# Fitting a minibinder to a Clostridium DUF3892 domain

The site on this DUF3892 domain-containing protein from Clostridium posed a problem of mixed chemistry. Aromatic and aliphatic side chains lay across several strands and an adjoining helix, with charged and polar groups among them. A binder had to cover the greasy surface without burying a charge that had no partner. All structures and binding changes described here were computed, not measured.

Target sequence: MKNVYDYGIYAVRYDGNDKNNLIQSTKVCFIKDNNVSMPVEFSRDFLIADIEDGNKYYTMYKNNNKWERREIVSIEYIKGNPYVKIRLDGIEGDDLGELPNY

Starting binder: NEDLKEVELSEKQVEQLREIVKEAKTPDELGEMVEEFAKENEIIDEDQIDEVIFILRPLAFESGKDVKEYIEEVQEEVKEMMEEANQ

The 87-residue binder met the target mainly through helix 3. Its Phe54 lay among target Tyr7, Val28, Cys29, Phe30, Val40 and Phe42, while its Pro58 and Phe61 covered target Phe46. Each round mutated the template, meaning the best binder so far, and was judged against it. Mutation names always refer to the binder.

## Round 1

In the Glu46→Trp + Glu51→Pro + Ile55→Met variant, predicted recognition of the target was poorer. Met55 reached target Val40 better than isoleucine had, but Trp46 gave up a salt bridge to target Lys32, and Pro51 only grazed target Met38, where glutamate had rested. Proline may also have strained helix 3.

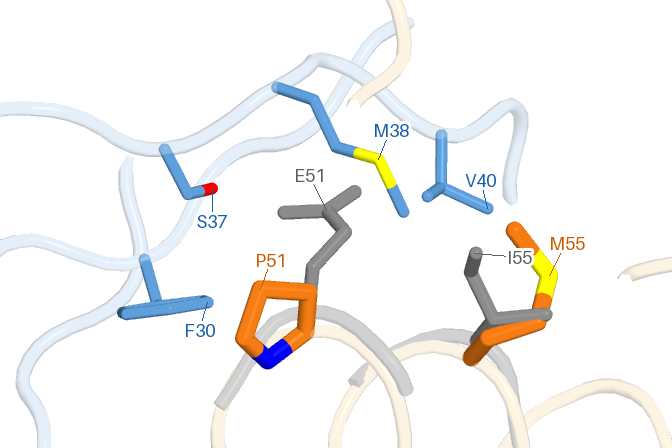
Glu51→Pro and Ile55→Met beside target Phe30, Met38 and Val40, with old side chains gray, new ones orange and target residues blue. Dashes in these pictures mark polar contacts in a single prediction; a bond that most other predictions lack is treated as absent in the text.

## Round 2

Once Glu6→Ile + Glu51→Arg + Phe61→Gln was introduced, the predicted interaction weakened sharply. No reliable complex emerged, so the new contacts could not be read. Phe61 had covered Asp45, Phe46 and Ala49 on the target helix, and a polar amide was probably a poor substitute for its ring.

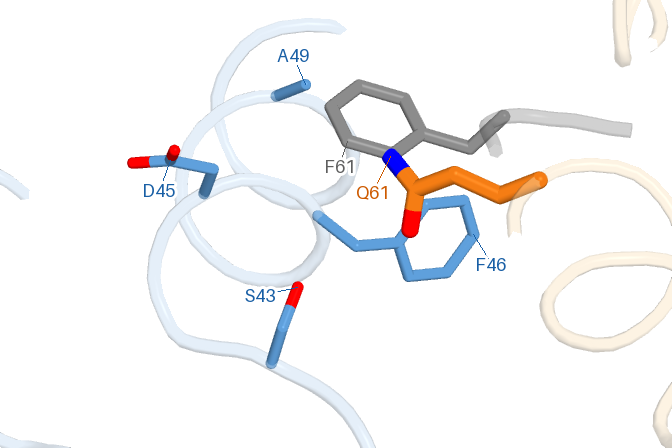
Phe61→Gln beside target Asp45, Phe46 and Ala49.

## Round 3

The mutant Glu6→Phe + Glu51→His + Arg57→Ala was classed as strongly affinity-reducing in the prediction. The binder shifted, with Phe6 settling on target Val36 and Ser37 and His51 retaining target Met38. Ala57 still touched target Phe46 but could not replace arginine's salt bridge to target Asp50, a plausible source of the loss.

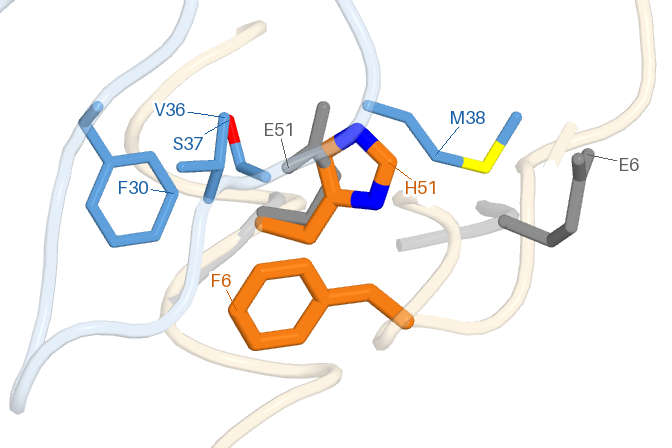
Glu6→Phe and Glu51→His near target Val36, Ser37 and Met38, with the old binder laid onto the new pose.

## Round 4

Here Glu6→Leu + Asp50→Asn + Glu51→Ile lowered predicted binding greatly, leaving the binder's placement uncertain. Binder Asp50 had hydrogen-bonded to target Tyr5 and paired with target Lys32. Asparagine kept the shape but not the charge needed for that pairing, which may have mattered.

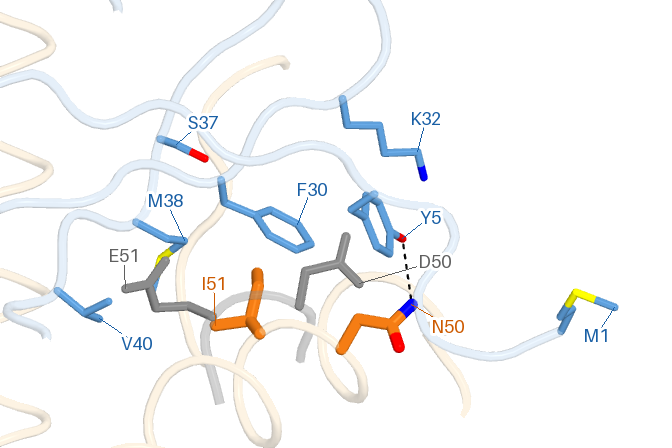
Asp50→Asn and Glu51→Ile near target Tyr5, Phe30, Lys32 and Met38.

## Round 5

Here Glu51→Gln + Phe54→Ile + Phe61→Tyr was examined, and predicted binding was diminished. Gln51 added a hydrogen bond to the backbone of target Met38, and Tyr61 kept the old ring's partners. Ile54, however, no longer reached target Tyr7 or Val28, suggesting that it underfilled the central hydrophobic patch.

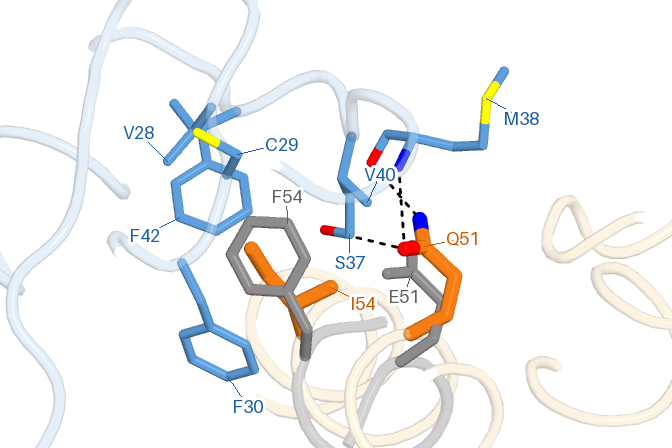
Phe54→Ile and Glu51→Gln among target Val28, Phe30, Met38 and Phe42.

## Round 6

With Glu2→Phe + Ile49→His + Phe54→Tyr, predicted recognition was much poorer. Phe2, in the N-terminal loop, gained contacts around target Val36 and Trp67, while position 49 still made no steady contact. Tyr54 kept most of its neighbours and hydrogen-bonded to the backbone of target Val28 and Cys29. Burying a hydroxyl may have been costly, but the contacts did not explain the loss.

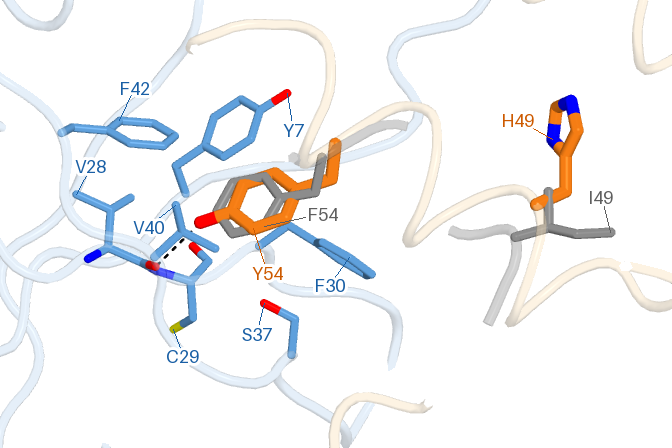
Phe54→Tyr and Ile49→His, with target Tyr7, Val28, Cys29 and Phe30.

## Round 7

After Glu46→Leu + Arg57→Leu + Phe61→Met was introduced, the modelled interaction weakened severely, and no trustworthy arrangement was found. The mutations removed the partners of target Lys32 and Asp50 along with the ring over target Phe46. Extra hydrophobic side chains apparently could not make up for them.

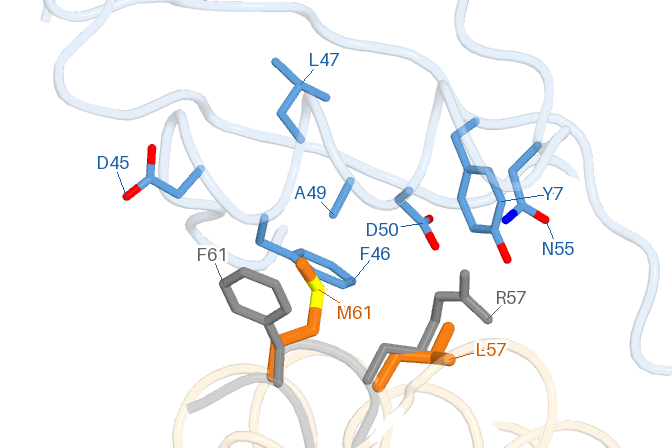
Phe61→Met and Arg57→Leu near target Phe46, Ala49 and Asp50, with the variant laid onto the template's pose.

## Round 8

The prediction classed Lys5→Arg + Pro58→Ser + Val67→Ile as strongly affinity-reducing. Arg5 gained contact with target Ser37 and Met38, Ser58 stayed against target Phe42 and Phe46, and Ile67 in helix 4 kept target Phe46. No lost contact accounted for the drop, though a polar serine may have suited those rings less well than proline.

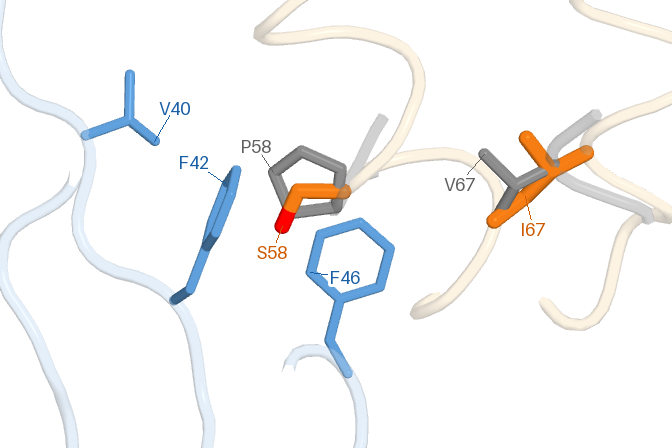
Pro58→Ser and Val67→Ile beside target Phe42 and Phe46.

## Round 9

Here Asn1→Trp + Asp50→Tyr + Phe61→Met cut predicted binding steeply, and the complex could not be modelled with confidence. Asn1 had only brushed the target, so the likelier causes were the loss of binder Asp50's salt bridge to target Lys32 and of the Phe61 ring.

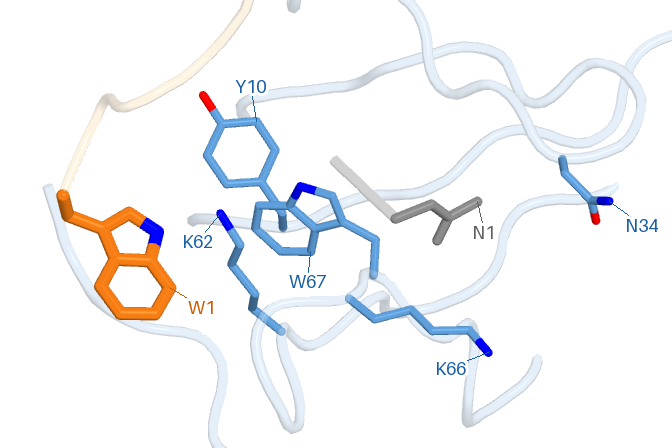
Asn1→Trp near target Asn34, Lys66 and Trp67, with the variant laid onto the template's pose.

## Round 10

Asp3→Pro + Lys5→Ala + Pro58→Asn was examined next, and it reduced predicted binding. The N-terminus gained contacts, Pro3 around target Tyr10 and Trp67 and Ala5 on target Ser37 and Met38, although binder Leu4 left target Val36. Asn58 kept proline's neighbours, target Phe42 and Phe46, again placing a polar group against aromatic rings, perhaps at a cost.

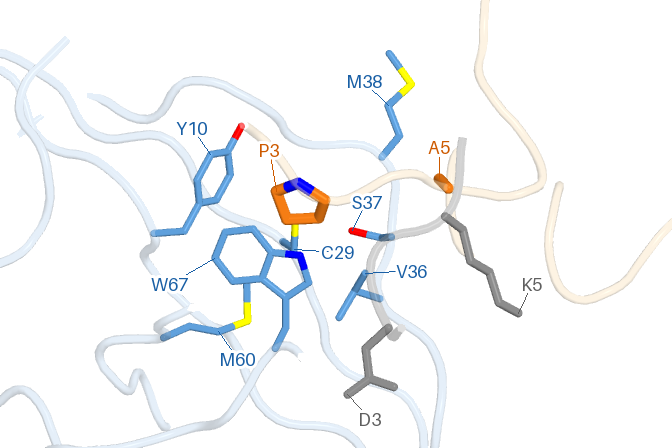
Asp3→Pro and Lys5→Ala near target Tyr10, Val36, Met38 and Trp67, with the old binder laid onto the new pose.

## Round 11

In the Asp3→Tyr + Lys5→Tyr + Arg57→Phe variant, predicted recognition was far poorer, with no dependable binding geometry. Binder positions 3 and 5 had been marginal to the interface. Arg57 had both leaned on target Phe46 and paired with target Asp50, and phenylalanine could at best do the first job.

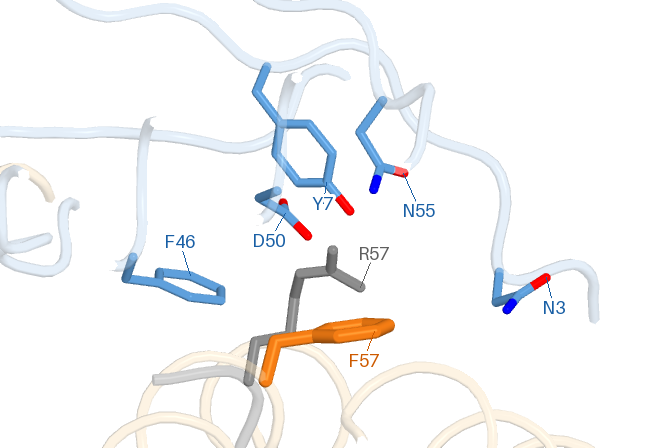
Arg57→Phe near target Tyr7, Phe46 and Asp50, with the variant laid onto the template's pose.

## Round 12

Once Glu6→Ile + Ala38→Leu + Glu51→Leu was introduced, the predicted interaction strengthened, and this variant became the template. Leu51 lay against target Phe30 as well as Met38, replacing a carboxylate with a side chain suited to both. Ile6 only skimmed the target, and Leu38 in helix 2 made no steady contact. Binder Lys5 gained a backbone hydrogen bond to target Asn34, and binder Val7 met target Asn35, although Phe61 slipped off target Ala49.

Leu51 offered the most direct explanation but was not tested alone. Ile6 had also appeared in round 2, so it was no guarantee of improvement.

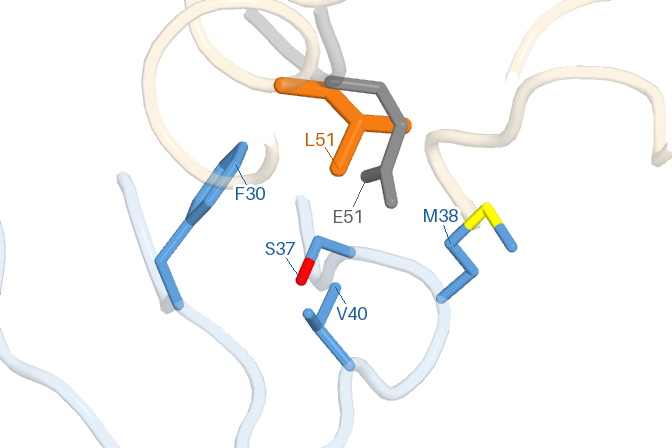
Glu51→Leu beside target Phe30, Ser37, Met38 and Val40.

## Round 13

The mutant Asp47→Thr + Phe61→Lys + Gln75→Met fell in the strongly affinity-reducing class of predictions. Thr47 exchanged a hydrogen bond to target Asn35 for packing against that residue and target Phe30, while Met75 remained off the interface. Lys61 kept target Phe46 but lost Asp45, despite their opposite charges, and binder Pro58 lost target Phe46. The helix 3 contacts there seemed to depend on a broad ring.

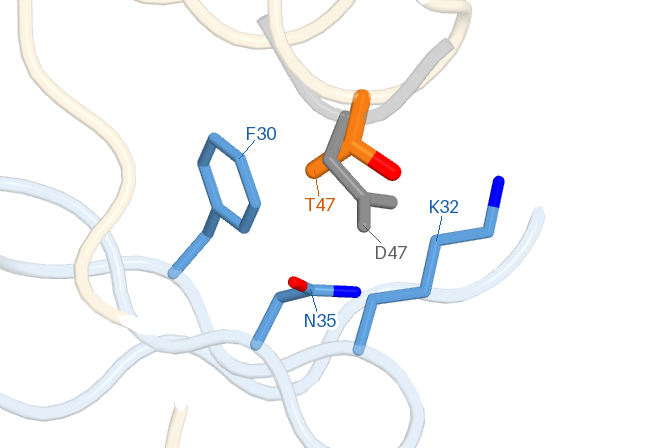
Asp47→Thr beside target Phe30, Lys32 and Asn35.

## Round 14

Here Asp47→Asn + Glu76→Lys + Val78→Ile raised predicted binding, and all three were carried into the template. Asn47 rested against target Asn35 without aspartate's hydrogen bond, and the helix 4 positions 76 and 78 had no steady target contact before or after. Binder Ile55 now met target Val40, and Phe61 regained target Ala49. Helix 3 may have seated better, though no single mutation could be credited.

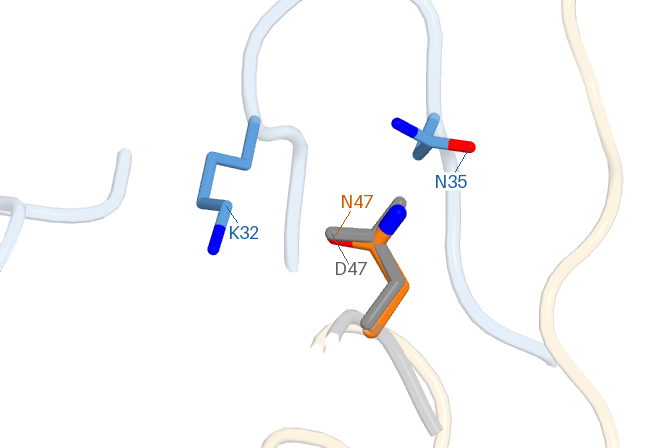
Asp47→Asn beside target Lys32 and Asn35.

## Round 15

When Ile55→Thr + Arg57→Gln + Glu62→Ala was examined, predicted binding was greatly diminished, and the binder found no convincing position. The template had used these helix 3 residues for packing on target Val40, a salt bridge to target Asp50 and a hydrogen bond to target Ser43, respectively. Any of those could have mattered.

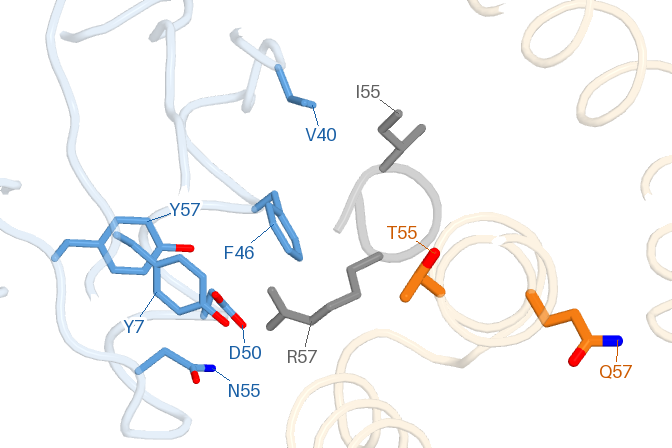
Arg57→Gln and Ile55→Thr near target Val40, Phe46 and Asp50, with the variant laid onto the template's pose.

## Round 16

In the Glu8→Ile + Pro58→Val + Gln75→Trp variant, predicted recognition was essentially intact, and the template was kept. Ile8 retained target Met38, Trp75 stayed off the interface, and Val58 held target Phe42 and Phe46. Binder Arg57 gained a hydrogen bond to target Tyr7, while contacts with target Cys29, Val40 and Ser43 lapsed. Set beside the serine and asparagine variants, this suggested that position 58 needed a compact nonpolar group more than proline itself.

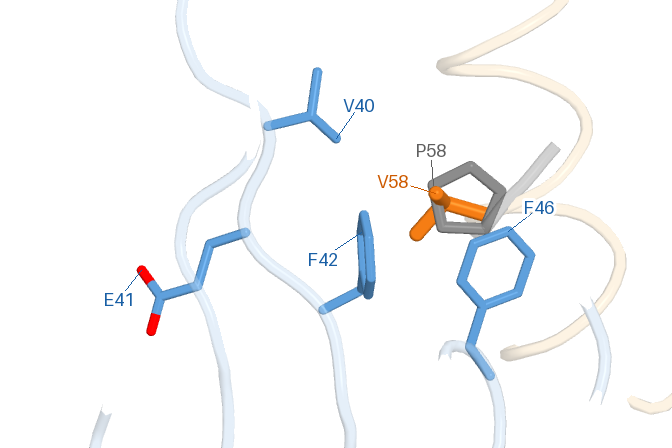
Pro58→Val beside target Val40, Phe42 and Phe46.

## Round 17

With Asp3→Gly + Glu8→Lys + Phe61→Ile in place, the predicted interaction weakened greatly. Gly3 lost only a glancing contact, and Lys8 kept target Met38. Ile61 touched target Phe46 but not Asp45 or Ala49, and binder Pro58 and Glu62 lost their holds on target Phe46 and Ser43, respectively. Hydrophobicity alone seemed insufficient at position 61.

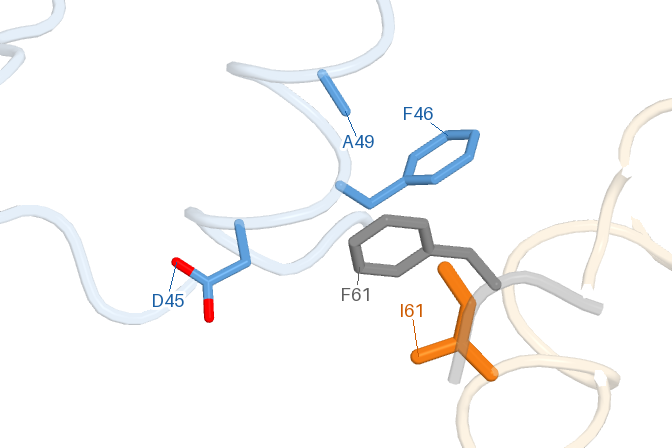
Phe61→Ile beside target Asp45, Phe46 and Ala49.

## Round 18

Glu2→Asp + Ile6→Arg + Phe54→Leu was classed as affinity-reducing by the prediction. The N-terminal mutations altered only faint contacts. Leu54 lost target Val28 and Phe30, and binder Leu51 also came away from target Phe30. Like isoleucine, leucine appeared too small to span the patch.

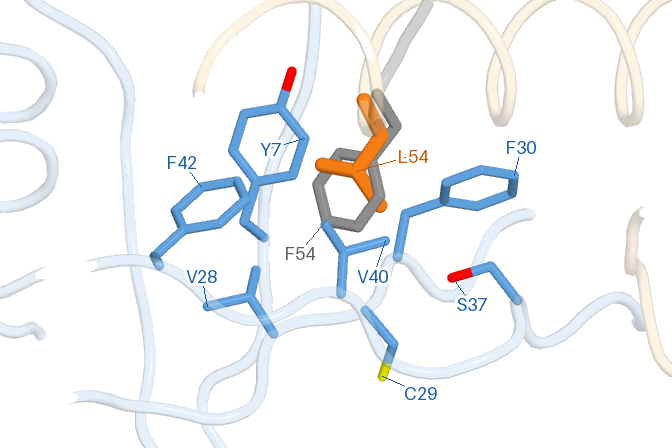
Phe54→Leu among target Tyr7, Val28, Phe30 and Phe42.

## Round 19

Here Glu2→Lys + Asn47→Tyr + Phe61→Tyr kept predicted binding about steady, so the template stood. Lys2 remained peripheral, and Tyr47 added contact with target Lys32 and a hydrogen bond to target Asp33 without net benefit. Tyr61 preserved the packing on target Asp45, Phe46 and Ala49. That tolerance pointed toward Ile54 as the likelier liability in round 5.

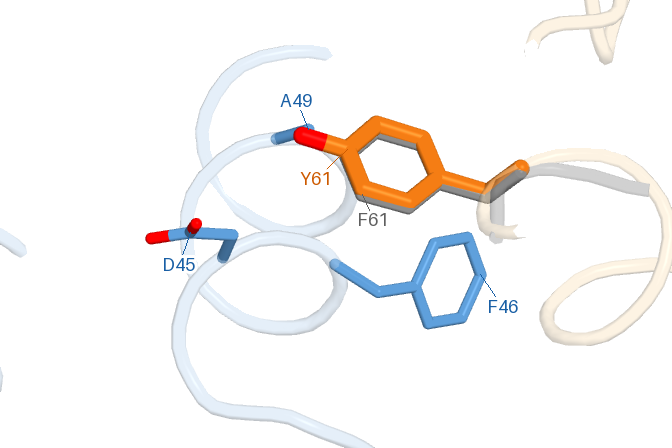
Phe61→Tyr beside target Asp45, Phe46 and Ala49.

## The final design

The best design came from round 14 and carried Glu6→Ile + Ala38→Leu + Asp47→Asn + Glu51→Leu + Glu76→Lys + Val78→Ile. It was predicted to bind far better than the starting binder, with a confidently modelled interface.

Final binder: NEDLKIVELSEKQVEQLREIVKEAKTPDELGEMVEEFLKENEIIDENQIDLVIFILRPLAFESGKDVKEYIEEVQKEIKEMMEEANQ

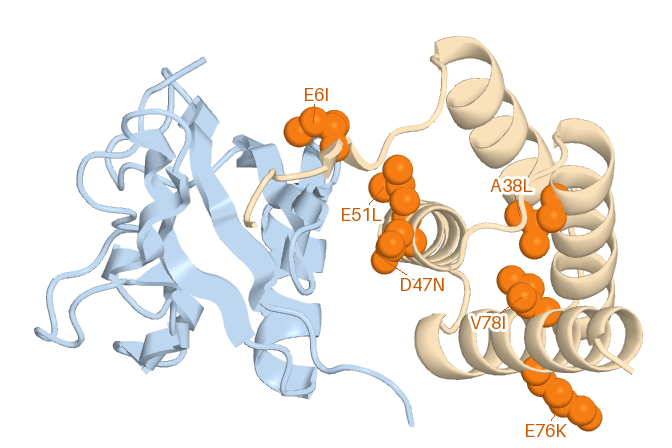
The final complex, with the target pale blue, the binder pale orange and side chains that differ from the start as orange spheres.

## What this target wants

Mutations always came in groups, so these preferences are inferences. The predictions favored a nonpolar face on binder helix 3: phenylalanine at 54 for the central patch, leucine at 51 against target Phe30 and Met38, isoleucine at 55 on target Val40, proline or valine at 58, and phenylalanine or tyrosine at 61 over target Phe46.

Around that face, they favored keeping binder Asp50 paired with target Lys32 and binder Arg57 with target Asp50, since every variant replacing either was predicted to bind far worse. Binder Glu62 added a hydrogen bond to target Ser43, and position 47 accepted asparagine or tyrosine. Binder Lys5 and Val7 held the target's Asn34–Met38 stretch through backbone hydrogen bonds, whereas extra N-terminal side-chain contacts did not reliably help.

The changes to avoid, on these predictions, were losing either salt bridge, replacing the Phe54 ring with an aliphatic side chain or tyrosine, making position 58 polar, and putting a nonaromatic residue at 61.